Designing a Minibinder for the Tyrosine Recombinase XerS

The target is XerS from Bacillales, a tyrosine recombinase, the kind of enzyme that cuts and rejoins DNA. The site is a mostly helical surface with a hydrophobic center flanked by acidic side chains.

Target sequence: MHIDERKRLYEKTENKLIELPWYAQEYIERNKRKKSPNTLLNYCLDYITFFDWLIAEGFFGGSRGDVPLDILESLRASDIERFMDFLSIELRNSKDSIARKIASLKSLFHFLSLLSEDDNGYPYLKRNVMVKIETEKEKLTVEAKAARIENKILRDEEIFDFRLFVAEGFQAVYADNIRILNSHIKNKERDLALISLILGSGLRISEALSLDLVDIDWLKGKVDVTRKGNKKDTVPISDIALEDLQSYLAIRKKRYGVDDKQQAVFLSLPTGPNGKVSRLTVRASQKMFERYVDSFGKPSLTIHKLRHSFATKYHKENNDLASLKEQLGHADMNTTMIYTHVGQEERRNSVNRADS

Starting minibinder, 92 residues: SEENKRRRERAIRRLREIVEDAEENKNTLSEEERAQVLAEISRLIAEVVGTRKQDKALRKAFVRLFIAGRRFYRRRDVELLKRALAELIAKL

In silico complex, binder last:
Amino acid sequence: MHIDERKRLYEKTENKLIELPWYAQEYIERNKRKKSPNTLLNYCLDYITFFDWLIAEGFFGGSRGDVPLDILESLRASDIERFMDFLSIELRNSKDSIARKIASLKSLFHFLSLLSEDDNGYPYLKRNVMVKIETEKEKLTVEAKAARIENKILRDEEIFDFRLFVAEGFQAVYADNIRILNSHIKNKERDLALISLILGSGLRISEALSLDLVDIDWLKGKVDVTRKGNKKDTVPISDIALEDLQSYLAIRKKRYGVDDKQQAVFLSLPTGPNGKVSRLTVRASQKMFERYVDSFGKPSLTIHKLRHSFATKYHKENNDLASLKEQLGHADMNTTMIYTHVGQEERRNSVNRADS
Amino acid sequence: SEENKRRRERAIRRLREIVEDAEENKNTLSEEERAQVLAEISRLIAEVVGTRKQDKALRKAFVRLFIAGRRFYRRRDVELLKRALAELIAKL
């Protein structure tokens, strides 16, 4: 996905690129070797949003691809602040999303005002309005990072509620939609097994999806994984995770039409007549997960962040950072320290106990 | 349709009856009986969902009712169940 996904992203980028003004096209072209295909696609989409906004607000009466440099030269800081308001109020972008889009615009304006050269050797823009623009988030302390996690995890009984929702509740709530229901019924054992594995081990999604059948030690309740930096590790998993994994594996071969030569634990059904059953991808798992969390009321929770729910509960139950660090496969303690700051009420209780 | 309205009204009446019975018997129902309450709530959710066009807020109300049923099963929390049903009815 390697190569095929990269080619698809490149094709999407090219389709969007031709819709931009010539100077923005030049910037994207100069960065094709420096930036990932996904970054370039996001830049194109961000610039399309910006140029369309300029037209909608009356700055220019033509098409997006014809916005002249004179328009960009004349923009005031207040115009960019209005654009940020548009992103916030009308498009309902988060503060992080707004900051990212402003950063991509700053990158374009930096090129236009400093790095570009016209026929006479001068930059395309004489002034860069974006230098006057501040975004709210620059640096996050460990406590600020913890606060973000606190609102985006499954806490306490929510972990069990969510597991039962995936297992049983989703089909009741979507009984009116045969397409969604059929897709869910085909994959619910796999979906529950993957979710339970992360909630019962703290594995990264990439580590969980990379599991082969030979990596599971059923007697000792653990799995062999490859961590960041190609480090091998053996990770204990909960009894609940093991049970849900076993339930999935009981139907895996028949449901997905594979034999013993297929070693991937988590499988994806083929799309289209020429598709093959293959290892479930991170992207596919995220799309599956979004459907469940949107319904459940946790739309900001992603499959990548699901391990935070495990880590927070593990720390609350055990209060053992060294053990948690090993379980999560962190290189240093500072990364694990984030979980000591989740749940501000517990810190107040500790302060009160010390002052007693 | 008029048929869907009638189906919805019957299912809501059944949900009210279940919640009222659960409130009266919350301390005496066995684990198996509480599991039957959750199963019946789930069945009635599926029936009501089929009677009306769904939006995101309404889906969330159904999910909250399912969760409240699970909490009643585990913790006998009838007040959460009553609240979730009232919120669903208000959105219907």

Every effect on binding described here comes from calculation rather than experiment, as does every structure.

The binder's helix 3 lays Phe62, Val63, Phe66 and Ile67 across the target's Leu164, Phe165, Val173 and Phe296, while helix 2 covers target Ala172. Binder arginines reach the target's Glu157 and Asp161 on one side and Asp176 on the other. This starting design is our baseline, and a variant replaces it only by doing better.

What happens if we shorten the binder's Val49 in helix 2 and remove a side chain from the following loop, with V49A and R52G?

Result: The pair is predicted to impair binding. Val49 rests against target Val173 and Asp176, which alanine only grazes, and binder Ile45 also loses Val173. Arg52 has no lasting contact to give up. Binder Gln54 gains a hydrogen bond to the Val173 backbone, apparently too little to repay the lost packing.

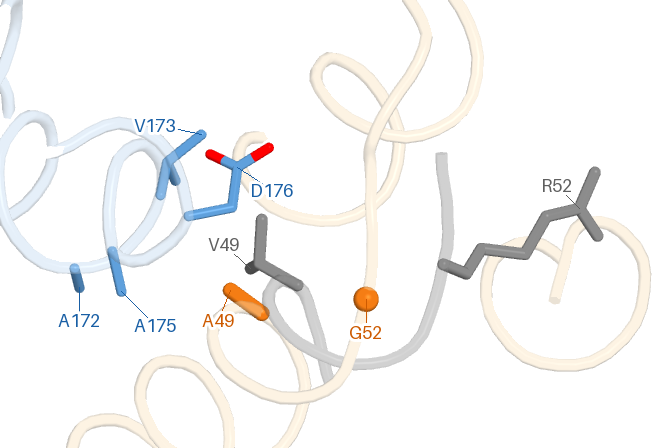
V49A and R52G near target Ala172, Val173, Ala175 and Asp176, with old side chains in gray, new ones in orange and target residues in blue. Throughout, dashed lines are the polar contacts of just the one model drawn; the text counts only contacts that most of the models share.

How does proline fare at the same helix position, with V49P joined by the loop substitution Q54A?

Result: This design is a poorer predicted binder. Pro49 loses the valine's contacts with target Val173 and Asp176, and Ala54 loses a faint one with Asp176. Proline may also distort the helix, but both replacements of Val49 fit a simpler reading, that its packing is useful.

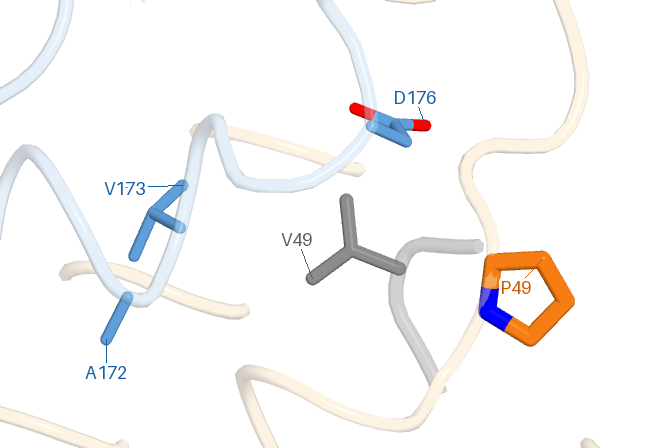
V49P beside target Ala172, Val173 and Asp176.

What if helix 3 gives up two aromatic rings and gains another, through F62V, F66M and R71Y?

Result: The calculation strongly disfavors the combination. In the baseline, Phe62 covers target Val173, Phe66 lies over Leu164, Phe165, Glu168 and Gly169, and Arg71 pairs with Glu157 and Asp161. The variant cannot be placed reliably on the target. Smaller side chains in the hydrophobic center and a lost positive charge are both plausible causes.

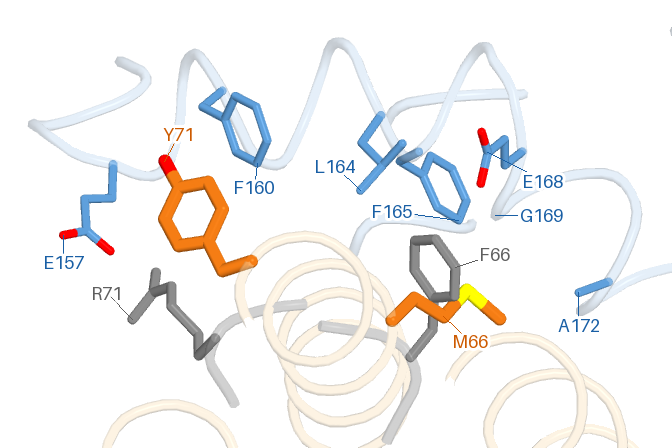
F66M and R71Y with target residues including Glu157, Leu164, Phe165 and Glu168.

Suppose we put two alanines into helix 2 and a methionine into helix 3: what do S42A, V49A and F62M do?

Result: They are expected to reduce affinity sharply. Ala42, like the serine, merely brushes target Ala172, and Ala49 again loosens the hold on Val173 and Asp176. Met62 still meets Val173, though a flexible chain may cover it less well than a ring. The contacts do not fully explain so large a loss.

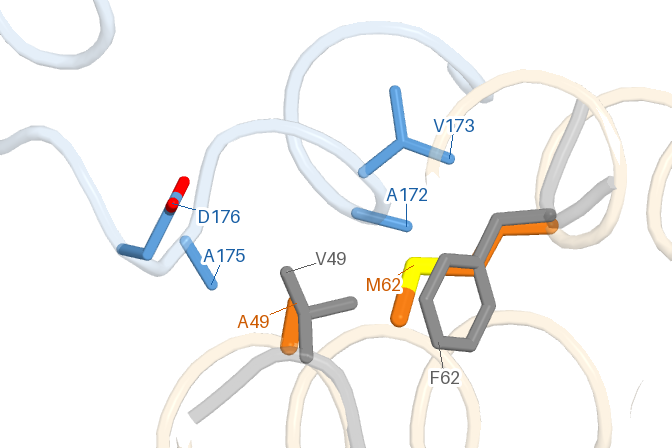
V49A and F62M around target Ala172, Val173, Ala175 and Asp176.

What about two chemically conservative substitutions in helix 3, R59K and F66Y?

Result: Together they are computed to be highly unfavorable. Arg59 normally hydrogen-bonds to the target's Val173 backbone, leans on Tyr174 and forms a salt bridge with Asp176. No dependable model of the new complex emerges. Lysine may be unable to match arginine's several hydrogen-bond donors, and tyrosine's hydroxyl may fit poorly near target Leu164 and Phe165.

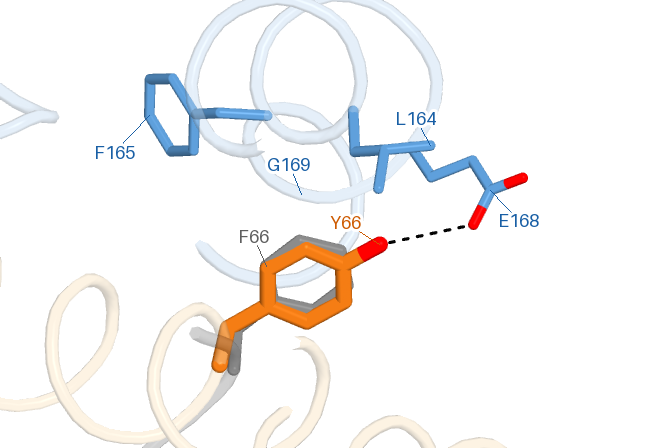
F66Y next to target Leu164, Phe165, Glu168 and Gly169.

How does helix 3 respond to R59H, I67F and R74I?

Result: We get a much poorer predicted binder. Its position on the target is uncertain, so we reason from the old contacts. Histidine is shorter than Arg59 and mostly neutral, making the salt bridge to target Asp176 unlikely. Phenylalanine may crowd the space Ile67 fills against target Asp161 and Phe296. Arg74 only skims Glu157, but replacing it removes another positive charge near an acidic surface.

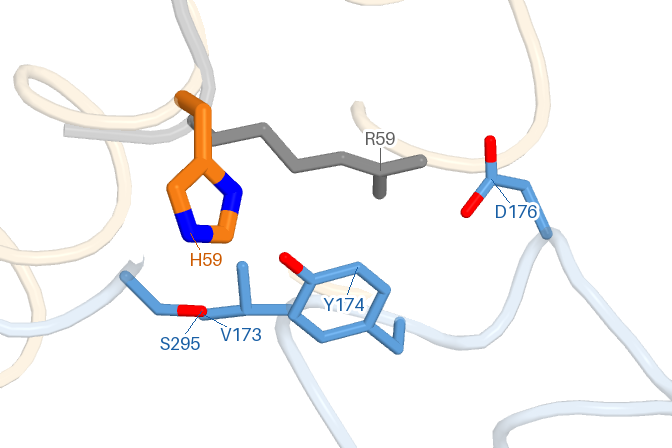
R59H laid onto the baseline's pose, with target Val173, Tyr174, Asp176 and Ser295.

What would you expect from S42A and A46D in helix 2, together with K60W in helix 3?

Result: The set is predicted to impair binding severely. Ala46 sits against target Ala172, a nonpolar spot where aspartate would probably be costly. Lys60 lightly contacts target Asp294 and Ser295, and tryptophan trades its charge for bulk. With no trustworthy placement of the variant, these remain inferences.

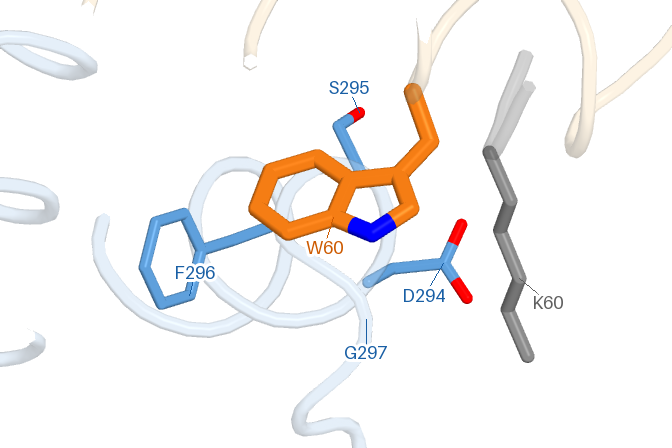
K60W near target Asp294, Ser295, Phe296 and Gly297.

What if helix 2 becomes more polar through L38Q and I45T, while helix 3 takes R70Y?

Result: This design is disfavored by the calculation. Gln38 loses a slight contact with target Leu164, and Thr45 gives up Ala172 and Val173. Tyr70 still lies against Phe160 and Leu164 but lacks the arginine's salt bridges to Glu157 and Asp161. The binder shifts, and its Ala46 and Val49 lose their packing too. New polar contacts, including binder Lys53 to target Asp176, seem not to compensate.

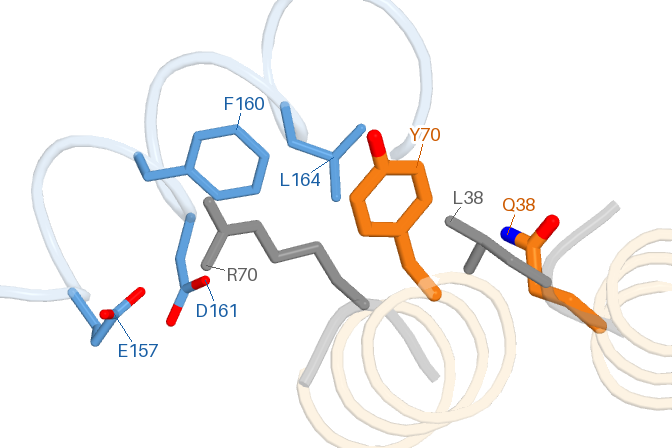
R70Y and L38Q with target Glu157, Phe160, Asp161 and Leu164.

How do R59K and F66Y behave when S42E in helix 2 accompanies them?

Result: A large drop in affinity is expected. Lys59 keeps target Tyr174 and Asp176 but misses the Val173 backbone hydrogen bond. Tyr66 keeps Glu168 and Gly169 but leaves Leu164 and Phe165. Glu42 finds no stable partner, and binder Ile45 and Ala46 lose their packing. Two setbacks with the same pair suggest that at least one of its members is poorly tolerated.

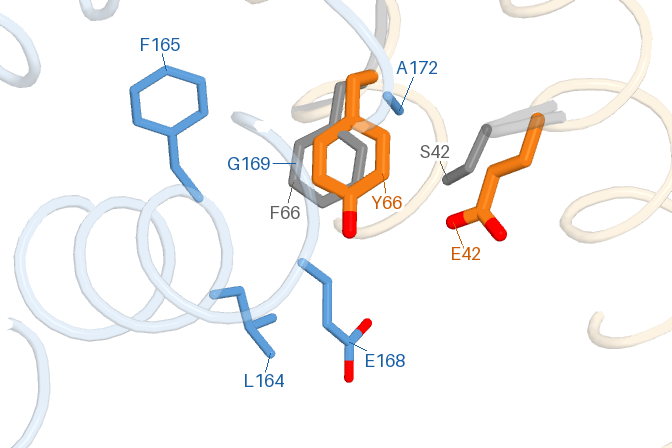
F66Y and S42E among target Leu164, Phe165, Glu168, Gly169 and Ala172.

What follows from S42K in helix 2 and K60R in helix 3?

Result: The pair is predicted to improve binding, and this design becomes the baseline. Where Ser42 only brushes target Ala172, Lys42 reaches Glu168 and forms a salt bridge. Arg60 turns a marginal contact into a salt bridge and backbone hydrogen bond with target Asp294, while lying along Ser295 and Gly297. Binder Val49 also picks up Ala175. Long positive side chains appear to engage the acidic rim while sparing the center, though we cannot divide the credit.

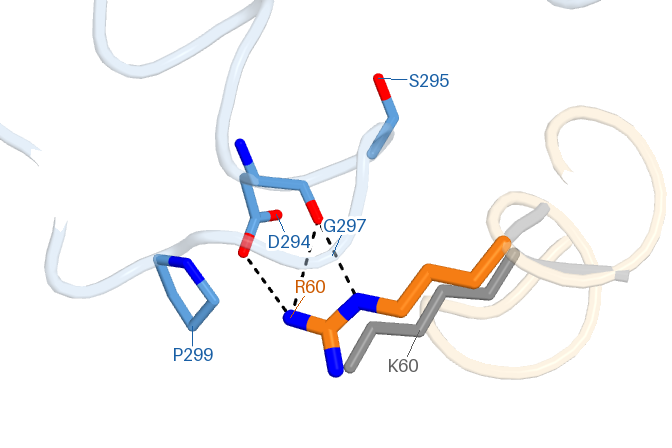
K60R beside target Asp294, Ser295, Gly297 and Pro299.

With Lys42 and Arg60 in place, what do K56Q, R59Y and R75T do along helix 3?

Result: They are computed to be very unfavorable. Each removes a side chain that makes a salt bridge in the baseline: Lys56 to target Asp294, Arg59 to Asp176 and Arg75 to Glu157. The variant has no reliable bound arrangement, plausibly because neutral residues cannot replace that attraction.

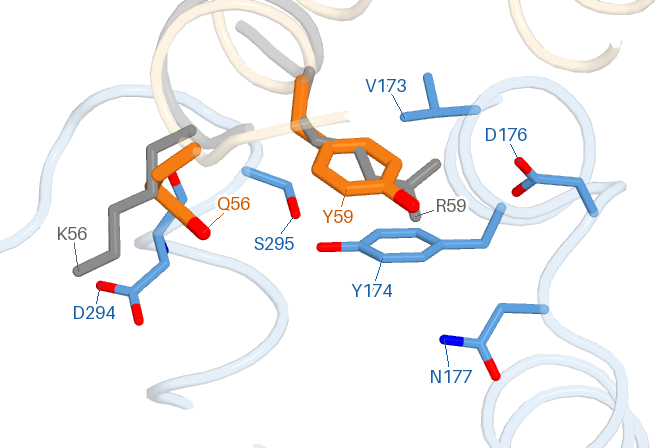
R59Y and K56Q with target residues including Val173, Tyr174, Asp176 and Asp294.

And what do E23D in helix 1 and R70S and R75H in helix 3 do to the same baseline?

Result: The calculation favors this design, which becomes the new baseline. Position 23 has no stable target contact before or after. Arg70 by now only rests on target Leu164, without its original salt bridges, and Ser70 just grazes Phe160 and Leu164. His75 replaces a salt bridge to Glu157 with a hydrogen bond and close packing. Meanwhile binder Arg74 gains contact with Phe160 and a salt bridge to Asp161, perhaps because serine leaves it room.

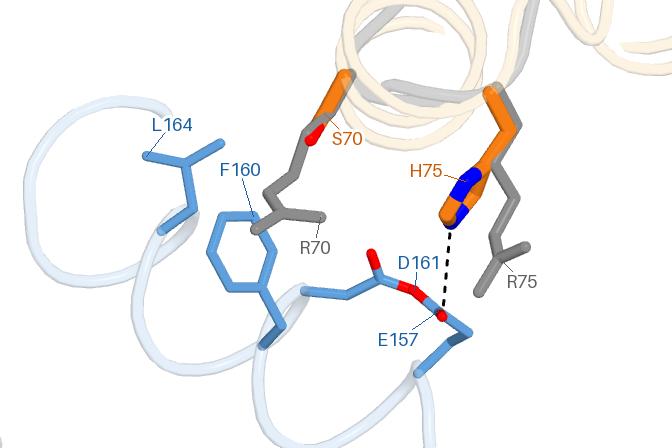
R70S and R75H near target Glu157, Phe160, Asp161 and Leu164.

What happens when we add R52G in the loop and F62A in helix 3?

Result: The pair is expected to reduce affinity. Position 52 makes no lasting contact either way, while Ala62 scarcely reaches target Val173, which the ring had covered. Binder Ile45 also loses Val173, Val49 loses Ala175, and Arg60 loses its backbone hydrogen bond to Asp294. Phe62 probably helps seat its neighbors, although a more flexible loop could contribute.

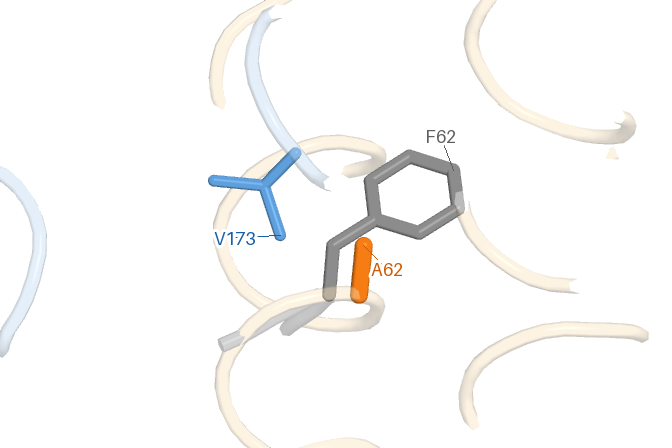
F62A facing target Val173.

The best design overall therefore carries E23D, S42K, K60R, R70S and R75H. It is a far better predicted binder than the start, and its interface is modelled with confidence.

Final sequence: SEENKRRRERAIRRLREIVEDADENKNTLSEEERAQVLAEIKRLIAEVVGTRKQDKALRRAFVRLFIAGSRFYRHRDVELLKRALAELIAKL

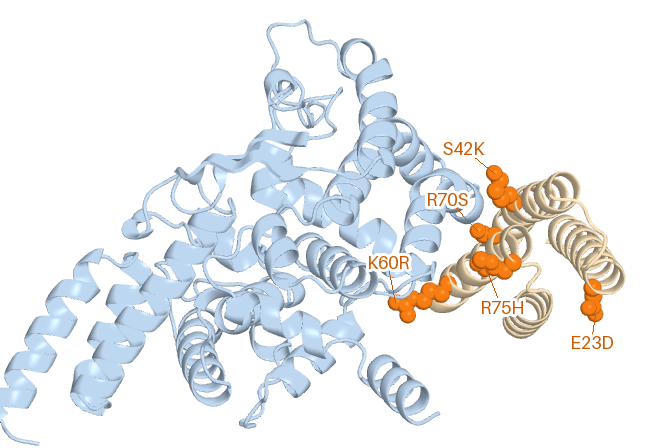
The final complex, with the target in pale blue, the binder in pale orange and side chains that differ from the start as orange spheres.

So what does this target want? The predictions favor a well-filled hydrophobic center: binder Ile45, Ala46, Val49 and Phe62 around target Ala172 and Val173, and binder Val63, Phe66 and Ile67 over target Leu164, Phe165 and Phe296. Around it they favor long positive side chains that reach the target's acids: Lys42 to Glu168, Arg59 to Asp176, Arg60 to Asp294, and Arg71 and Arg74 to the Glu157 and Asp161 patch. Arg59 and Arg60 also hydrogen-bond to the target's backbone. Charge is not needed everywhere, since a small Ser70 with a hydrogen-bonding His75 is accommodated.

The predictions disfavor designs that shrink the central side chains or make them polar, replace Arg59, or put acids on the contacting face of helix 2. Because the substitutions come in groups, these preferences are firmer as a pattern than at any single position.